A threonine on a beta strand lies at the center of this site on ribosomal RNA large subunit methyltransferase H, from a Gammaproteobacteria bacterium. Two of the starting nanobody's binding loops, CDR2 and CDR3, meet over it, with CDR1 alongside.

The target sequence is: MRFNILTIENKRPKWATDLFDLYVKRFDKSIQISWTGFDPNKIKRSSKNRSNIHLQGAKLLNSLPHDTIIISLDKEGALWTTQNLKKKFDNWINSSHKDVTFLIGGPEGLSKECLNKSNEIWSLSSLTFAHSFVPVIIIEQLYRVWSMGRNHPYHR

The starting nanobody is: QVQLVESGGGLVQAGGSLRLSCAASRRSSNINLMAWFRQAPGKEREFVAKINWNLGLTTYGDSVKGRFTISRDKGKNTVYLQMDSLKPEDTAVYYCAAALQWRDDDDPSYYKYWGQGTQVTVSS

All structures and binding effects here are computed, and none was measured experimentally. Numbering runs sequentially along each chain, without an antibody scheme. Residues belong to the nanobody unless identified as the target's, and each variant is built on and compared with the best design so far.

What happens with proline in place of Leu55, tryptophan in place of Asp104 and valine in place of Tyr110? Leu55 rests on target Thr36 and Pro65, Asp104 contacts target Phe38, Asp39 and Lys42, and Tyr110 grazes target Arg12. The combination is expected to reduce affinity sharply. No reliable binding pose emerges, and the blame cannot be assigned to one substitution.

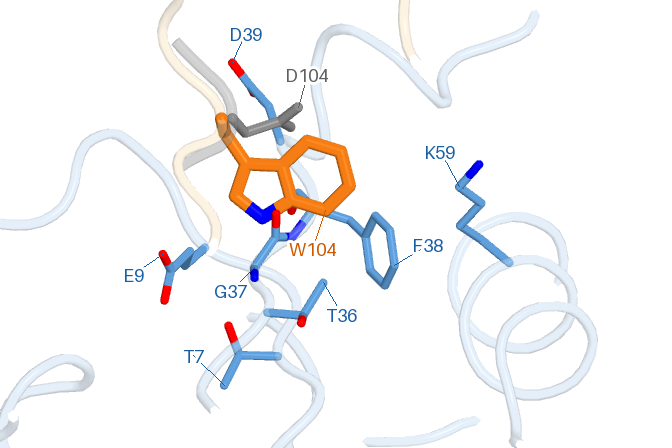
Tryptophan in place of Asp104 near target Phe38 and Asp39, with the old side chain gray, the new one orange and target residues blue. Each close-up shows one of several predicted models, with close polar atoms joined by dashes; a bond that most other predictions lack is treated as absent in the text.

Does tyrosine in place of Asp107 matter? This CDR3 aspartate has no lasting contact with the target. Predicted affinity stays about the same. The tyrosine finds no steady partner either, which probably explains the indifference, and it is not kept.

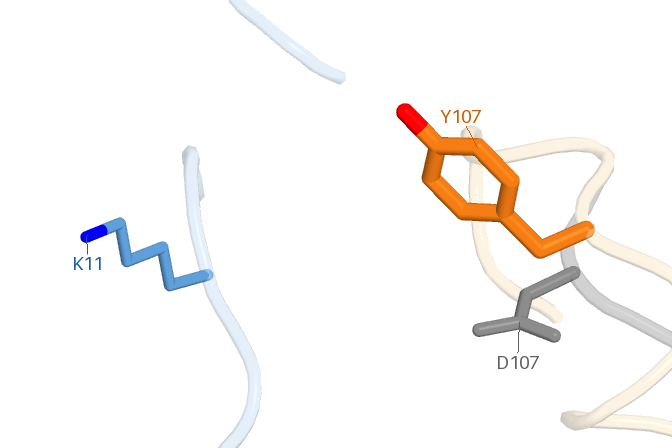
Tyrosine in place of Asp107, shown with target Lys11.

How about arginine in place of Leu100, a CDR3 residue lying against target Asp21? Little change in affinity is expected, so leucine stays. Arginine still touches that aspartate but sits near the positive target Lys25, which may cancel any attraction. Gln101 also loses its packing against target Ser34.

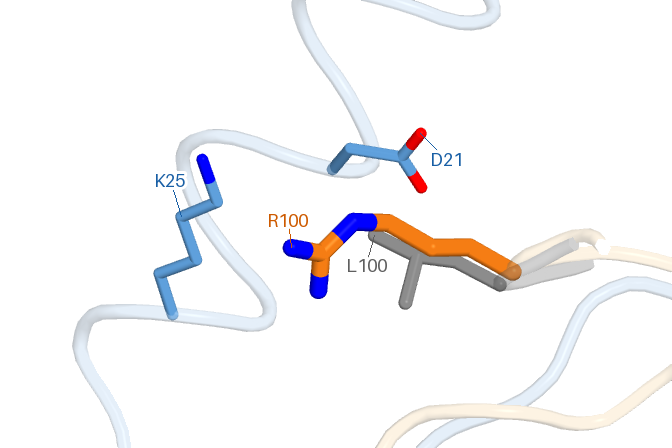
Arginine in place of Leu100, beside target Asp21 and Lys25.

What comes of histidine in place of Asn52, isoleucine in place of Leu100 and arginine in place of Tyr110? Asn52, in CDR2, hydrogen-bonds to target Thr36, while Leu100 meets target Asp21 and Tyr110 brushes target Arg12. A large reduction in affinity is expected. The model cannot place this variant reliably. Disturbing the asparagine's bond is one possible cause among several.

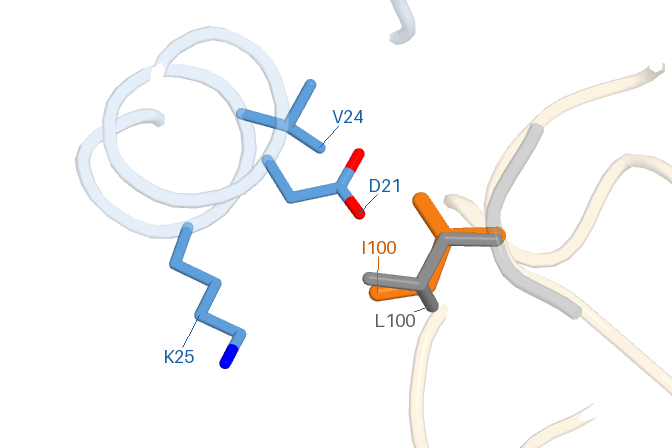
Isoleucine in place of Leu100, with target Asp21, Val24 and Lys25.

How does methionine in place of Leu55 fare? The CDR2 leucine sits against target Thr36 and Pro65. This substitution alone is expected to reduce affinity greatly, and it leaves no dependable pose. Methionine is also hydrophobic but longer and more flexible, suggesting that shape matters here.

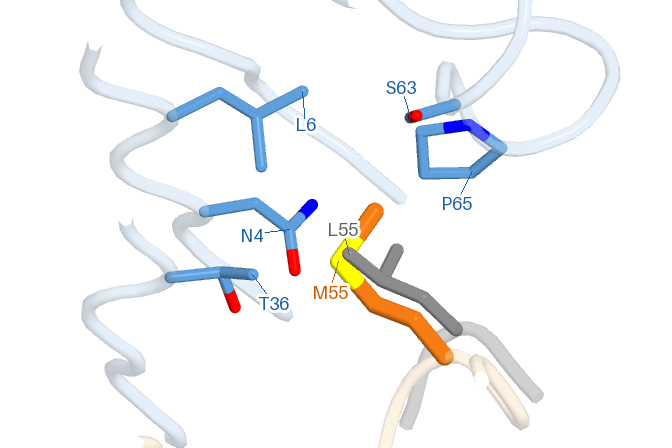
Methionine in place of Leu55, near target Leu6, Thr36 and Pro65.

What if CDR3 takes isoleucine in place of Leu100, tyrosine in place of Asp104 and tryptophan in place of Asp106? Leu100 touches target Asp21, Asp104 meets target Phe38, Asp39 and Lys42, and Asp106 just reaches that lysine. The variant is expected to reduce affinity steeply. Its binding arrangement is uncertain, though trading two acids for bulky rings near a lysine could be costly.

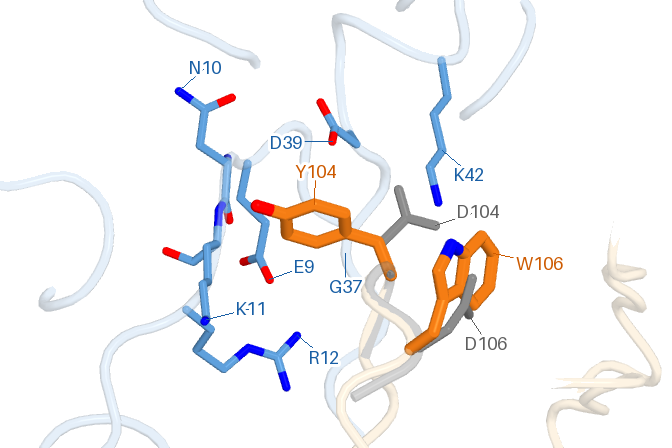
Tyrosine in place of Asp104 and tryptophan in place of Asp106, with target Asp39 and Lys42.

What about threonine in place of Asn32, valine in place of Asn52 and histidine in place of Asn54? Asn32 leans on target Ser34, Asn52 bonds to target Thr36, and Asn54 skims target Arg2 and Ser34. Expected affinity is much reduced, with no trustworthy pose. Valine's side chain cannot hydrogen-bond, which may contribute, but its effect is not isolated.

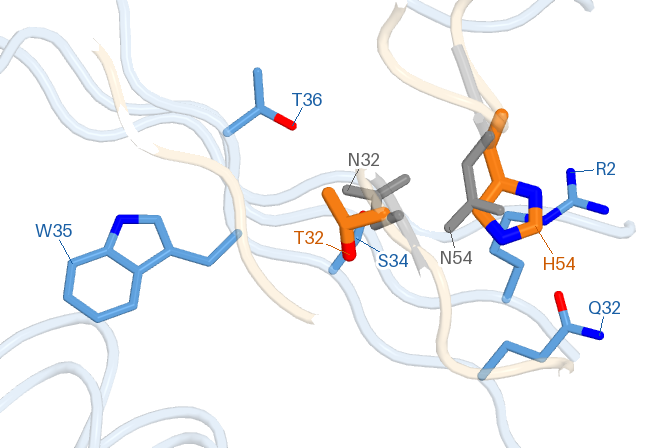
Histidine in place of Asn54 and threonine in place of Asn32, near target Arg2, Ser34 and Thr36.

How does the site respond to isoleucine in place of Leu55, against target Thr36 and Pro65? The substitution is expected to reduce affinity, though less severely than methionine, and the starting design remains the best so far. The pose is again unresolved. Isoleucine has leucine's size but branches nearer the backbone, so the fit seems sensitive to geometry.

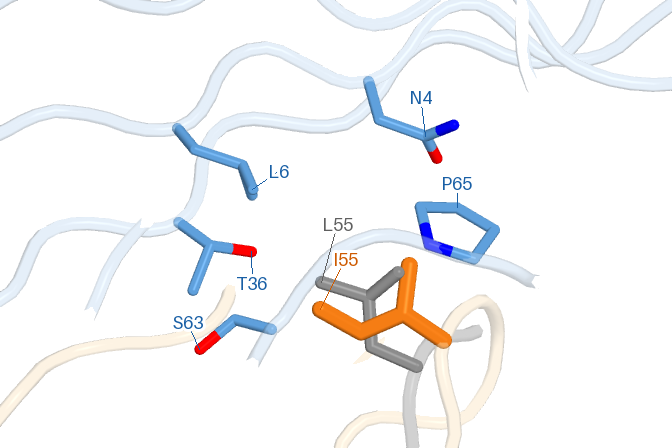
Isoleucine in place of Leu55, with target Leu6, Thr36 and Pro65.

What does tyrosine in place of Trp102 do? The CDR3 tryptophan covers target Thr36, hydrogen-bonds to the backbone of target Gly37 and uses its own backbone to bond to target Arg12. The substitution is expected to enhance affinity, making this the best design so far.

Tyrosine keeps the contacts with target Arg12 and Thr36, reaches target Phe38 and forms backbone-to-backbone hydrogen bonds with target Trp35 and Gly37. New hydrogen bonds also join Asn32 to target Thr36, Asn54's backbone to target Arg2, and Gln101 to target Asp21, although Gln101 leaves target Ser34. The smaller ring may let the loop settle more snugly along the strand.

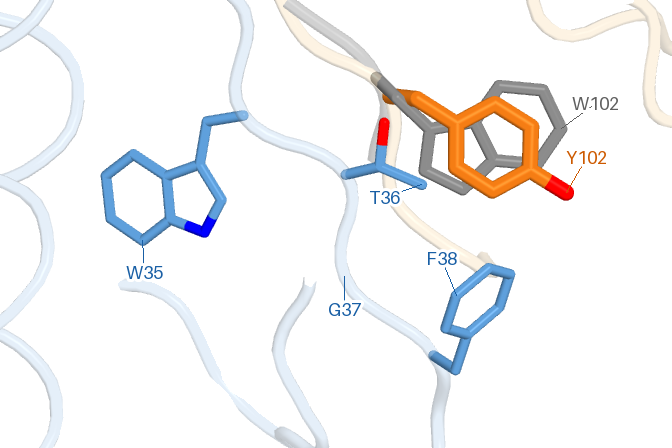
Tyrosine in place of Trp102, beside target Trp35, Thr36, Gly37 and Phe38.

And leucine in place of Tyr102, which now lies on target Thr36 and Phe38? This is expected to reduce affinity heavily, and no convincing pose remains. Since both tryptophan and tyrosine support a defined interface, the position probably needs a flat aromatic surface.

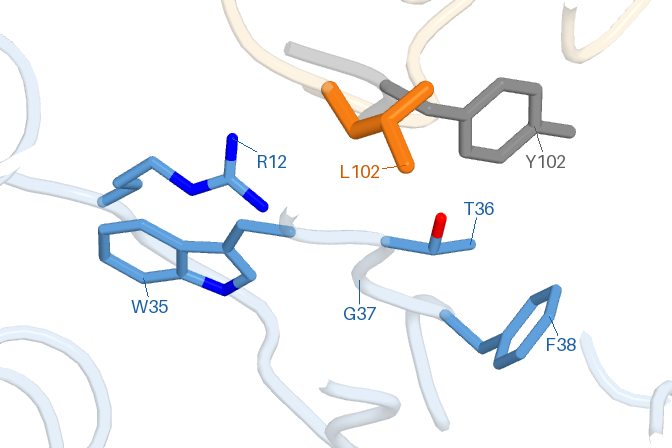
Leucine in place of Tyr102, with target Arg12, Thr36 and Phe38.

What follows from phenylalanine in place of Asn54, isoleucine in place of Leu57 and tyrosine in place of Arg103? Asn54 now hydrogen-bonds to target Arg2 and Ser34, Leu57 rests on target Phe38 and Ser63, and Arg103 only grazes target Glu9, Arg12 and Gly37. Together they are expected to enhance affinity greatly, and all three are carried forward.

Tyr103 lies against target Glu9, Asn10, Lys11, Gly37 and Asp39, hydrogen-bonding to the backbones of that glutamate and lysine. Phe54 retains the backbone bond to target Arg2 and presses on target Ser34. Ile57 keeps leucine's partners, while Asp104 gives up packing against target Asp39 and Lys42. Tyr103's broad footprint is a plausible source of the gain, but the three share the credit.

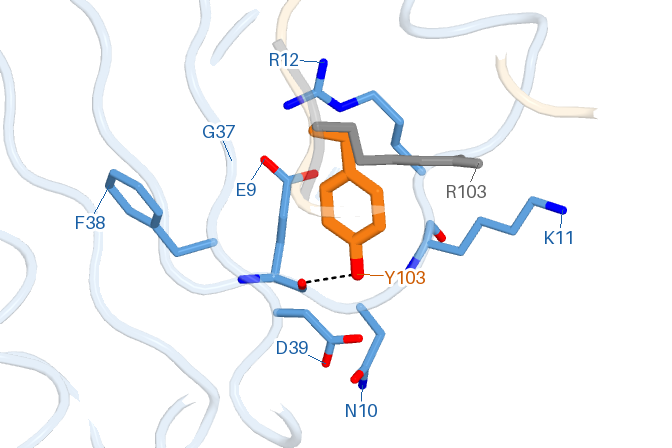
Tyrosine in place of Arg103, among target Glu9, Asn10, Lys11, Gly37 and Asp39.

What is the effect of glutamate in place of Leu55, which now touches target Leu6 as well as Thr36 and Pro65? It is expected to reduce affinity drastically. The nanobody has no settled pose, plausibly because this largely nonpolar patch cannot repay the cost of stripping water from a charge.

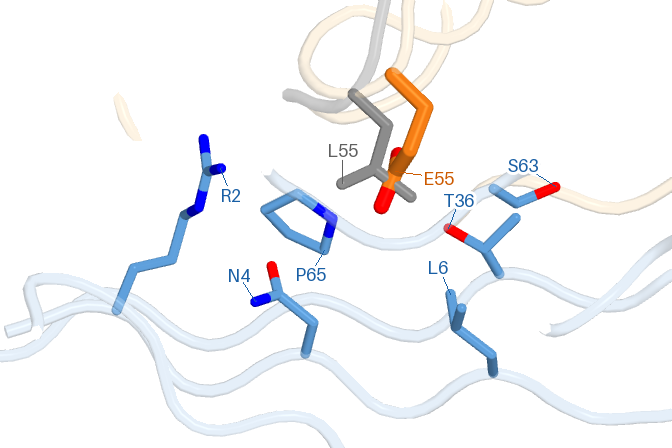
Glutamate in place of Leu55, near target Leu6, Thr36 and Pro65.

Do phenylalanine in place of Ser29, glycine in place of Leu33 and phenylalanine in place of Tyr111 make a difference? None of the original residues steadily touches the target. The variant is expected to reduce affinity.

The replacements make no steady contact either, so direct contacts do not explain the result. Elsewhere, Tyr102 loses target Phe38, and Tyr103 exchanges packing against target Asn10 for a bond to its backbone. A change in loop support, perhaps from the flexible glycine, is one possibility.

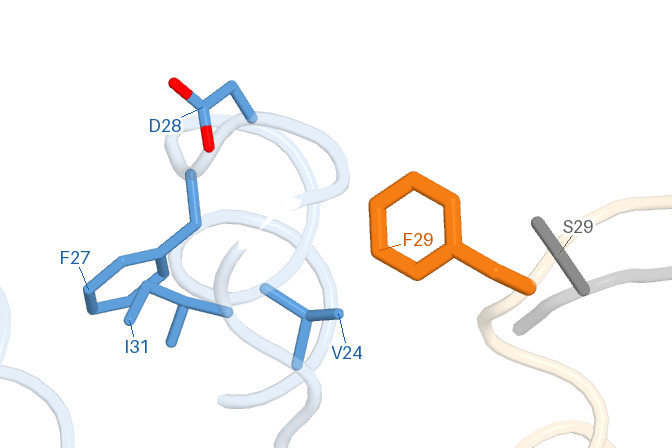
Phenylalanine in place of Ser29, with target Val24, Phe27 and Asp28.

How does arginine in place of Leu100 behave in the updated CDR3, where leucine still meets target Asp21? Expected affinity is essentially unchanged, and leucine is retained. Arginine holds the same contact while Leu55 slips off target Thr36. No salt bridge appears, which may be why the added charge brings no benefit.

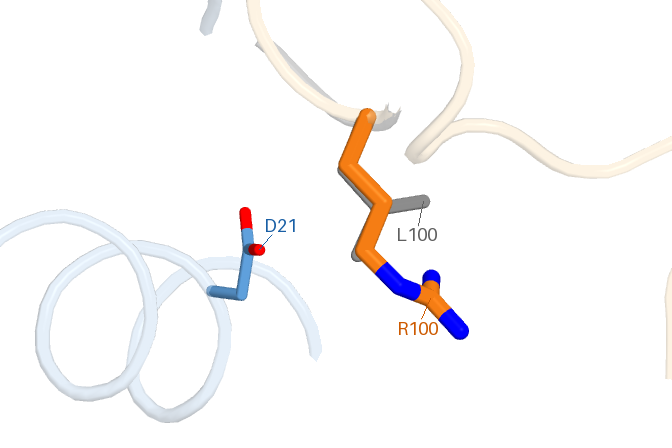
Arginine in place of Leu100, next to target Asp21.

What about lysine in place of Asn32? This CDR1 asparagine now hydrogen-bonds to target Thr36 and the backbone of target Trp35. The substitution is expected to reduce affinity sharply, leaving no reliable pose. A long, charged chain probably cannot reproduce the short amide's close bonds to the strand.

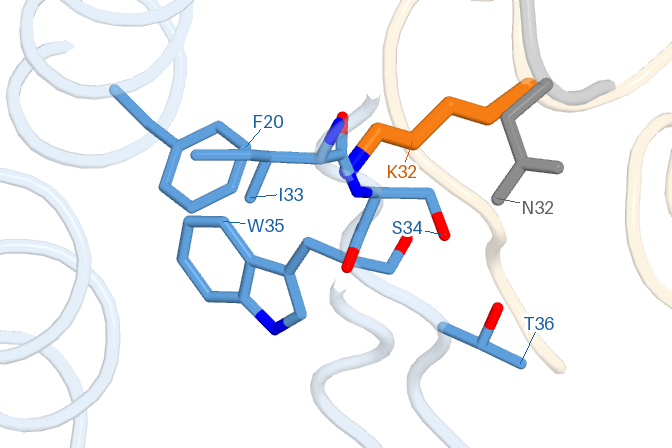
Lysine in place of Asn32, beside target Ser34, Trp35 and Thr36.

What happens with asparagine back in place of Phe54, arginine back in place of Tyr103 and glutamate in place of Ser109? Phe54 contacts target Arg2 and Ser34, Tyr103 spans the patch around target Glu9 and Gly37, and Ser109 brushes target Lys11. A large reduction in affinity is expected.

Asn54 regains its bond to target Ser34, but Arg103 rests only on target Arg12. Leu55 loses target Thr36 and Tyr102 loses target Phe38, while Asp104 swaps its backbone bond to target Lys42 for a salt bridge. Since Ile57 is still present, the result points toward the reverted pair, although Glu109 could contribute.

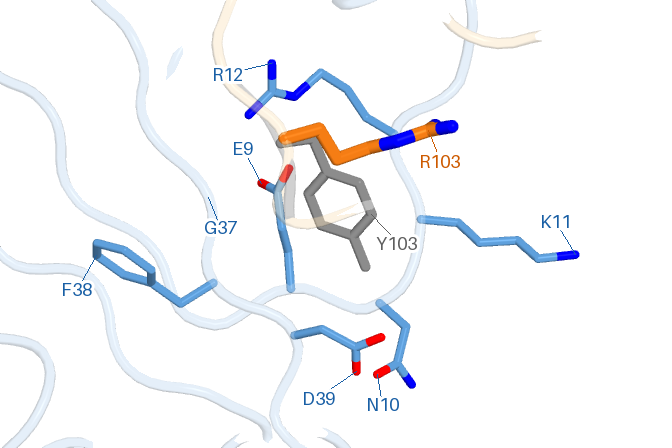
Arginine in place of Tyr103, with target Glu9, Lys11, Arg12 and Gly37.

How do lysine in place of Asn32, glycine in place of Leu33 and aspartate in place of Ser109 work together? Asn32 bonds to target Trp35 and Thr36, Leu33 has no steady partner, and Ser109 lightly touches target Lys11. They are expected to reduce affinity greatly, and the pose is undetermined. Lys32 did comparable damage alone, so it may be enough to explain this.

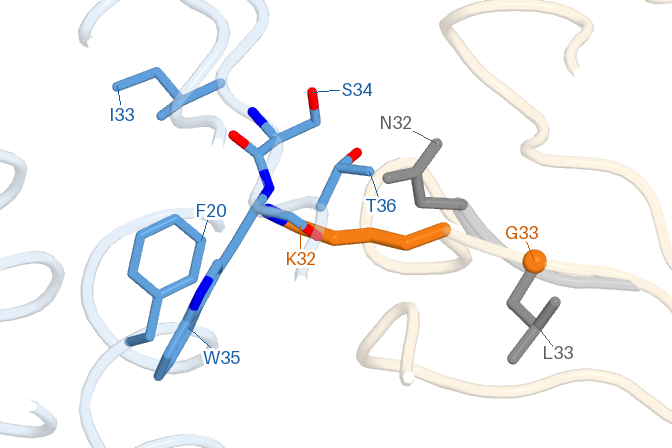
Lysine in place of Asn32 and glycine in place of Leu33, near target Trp35 and Thr36.

What does valine in place of Phe54 change? Phenylalanine lies on target Ser34 and bonds through its backbone to target Arg2. Affinity is expected to hold about level, so phenylalanine stays. Valine preserves both contacts and also packs against that arginine, while Tyr103 gains a bond to the backbone of target Asn10. A ring appears unnecessary at position 54.

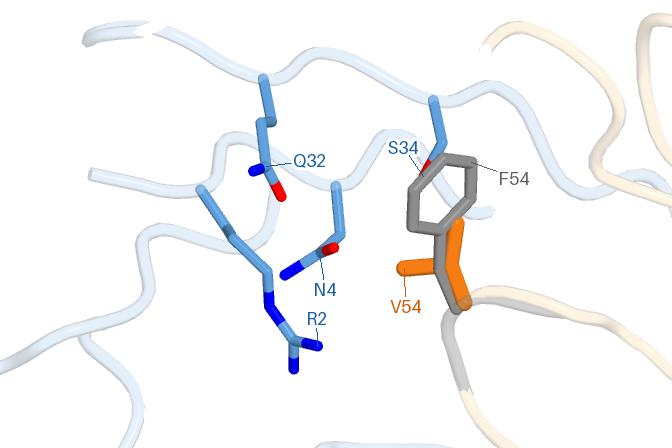
Valine in place of Phe54, with target Arg2, Asn4, Gln32 and Ser34.

The best design overall has phenylalanine in place of Asn54, isoleucine in place of Leu57, and tyrosines in place of Trp102 and Arg103. These substitutions are expected to enhance affinity greatly over the start, though the modelled interface carries only moderate confidence.

Its sequence is: QVQLVESGGGLVQAGGSLRLSCAASRRSSNINLMAWFRQAPGKEREFVAKINWFLGITTYGDSVKGRFTISRDKGKNTVYLQMDSLKPEDTAVYYCAAALQYYDDDDPSYYKYWGQGTQVTVSS

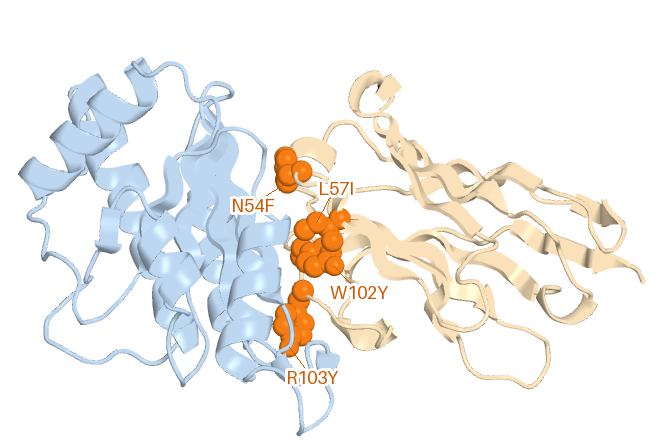
The whole final complex, with the target pale blue, the nanobody pale orange and side chains that differ from the start as orange spheres.

The predictions favor a binder that fits closely along the target strand from Ser34 to Phe38. In CDR3, tyrosine is preferred at 102, where it packs against the strand and pairs with its backbone. Tyrosine at 103 extends the interface to target Glu9 through Lys11, although it was never tested alone. In CDR1, Asn32 supplies a short polar side chain for hydrogen bonding. Asn52 does similar work in CDR2, but the case for keeping it, as for Asp104, rests on combined substitutions.

Leucine is favored at 55, against target Leu6, Thr36 and Pro65, over every alternative tried. There is more freedom at 54, which takes phenylalanine or valine, and at 100, which takes leucine or arginine, while leucine and isoleucine make the same contacts at 57. The predictions argue against reshaping or charging Leu55, putting lysine at 32, removing the aromatic ring at 102, and assuming that loop residues without target contacts are free to change.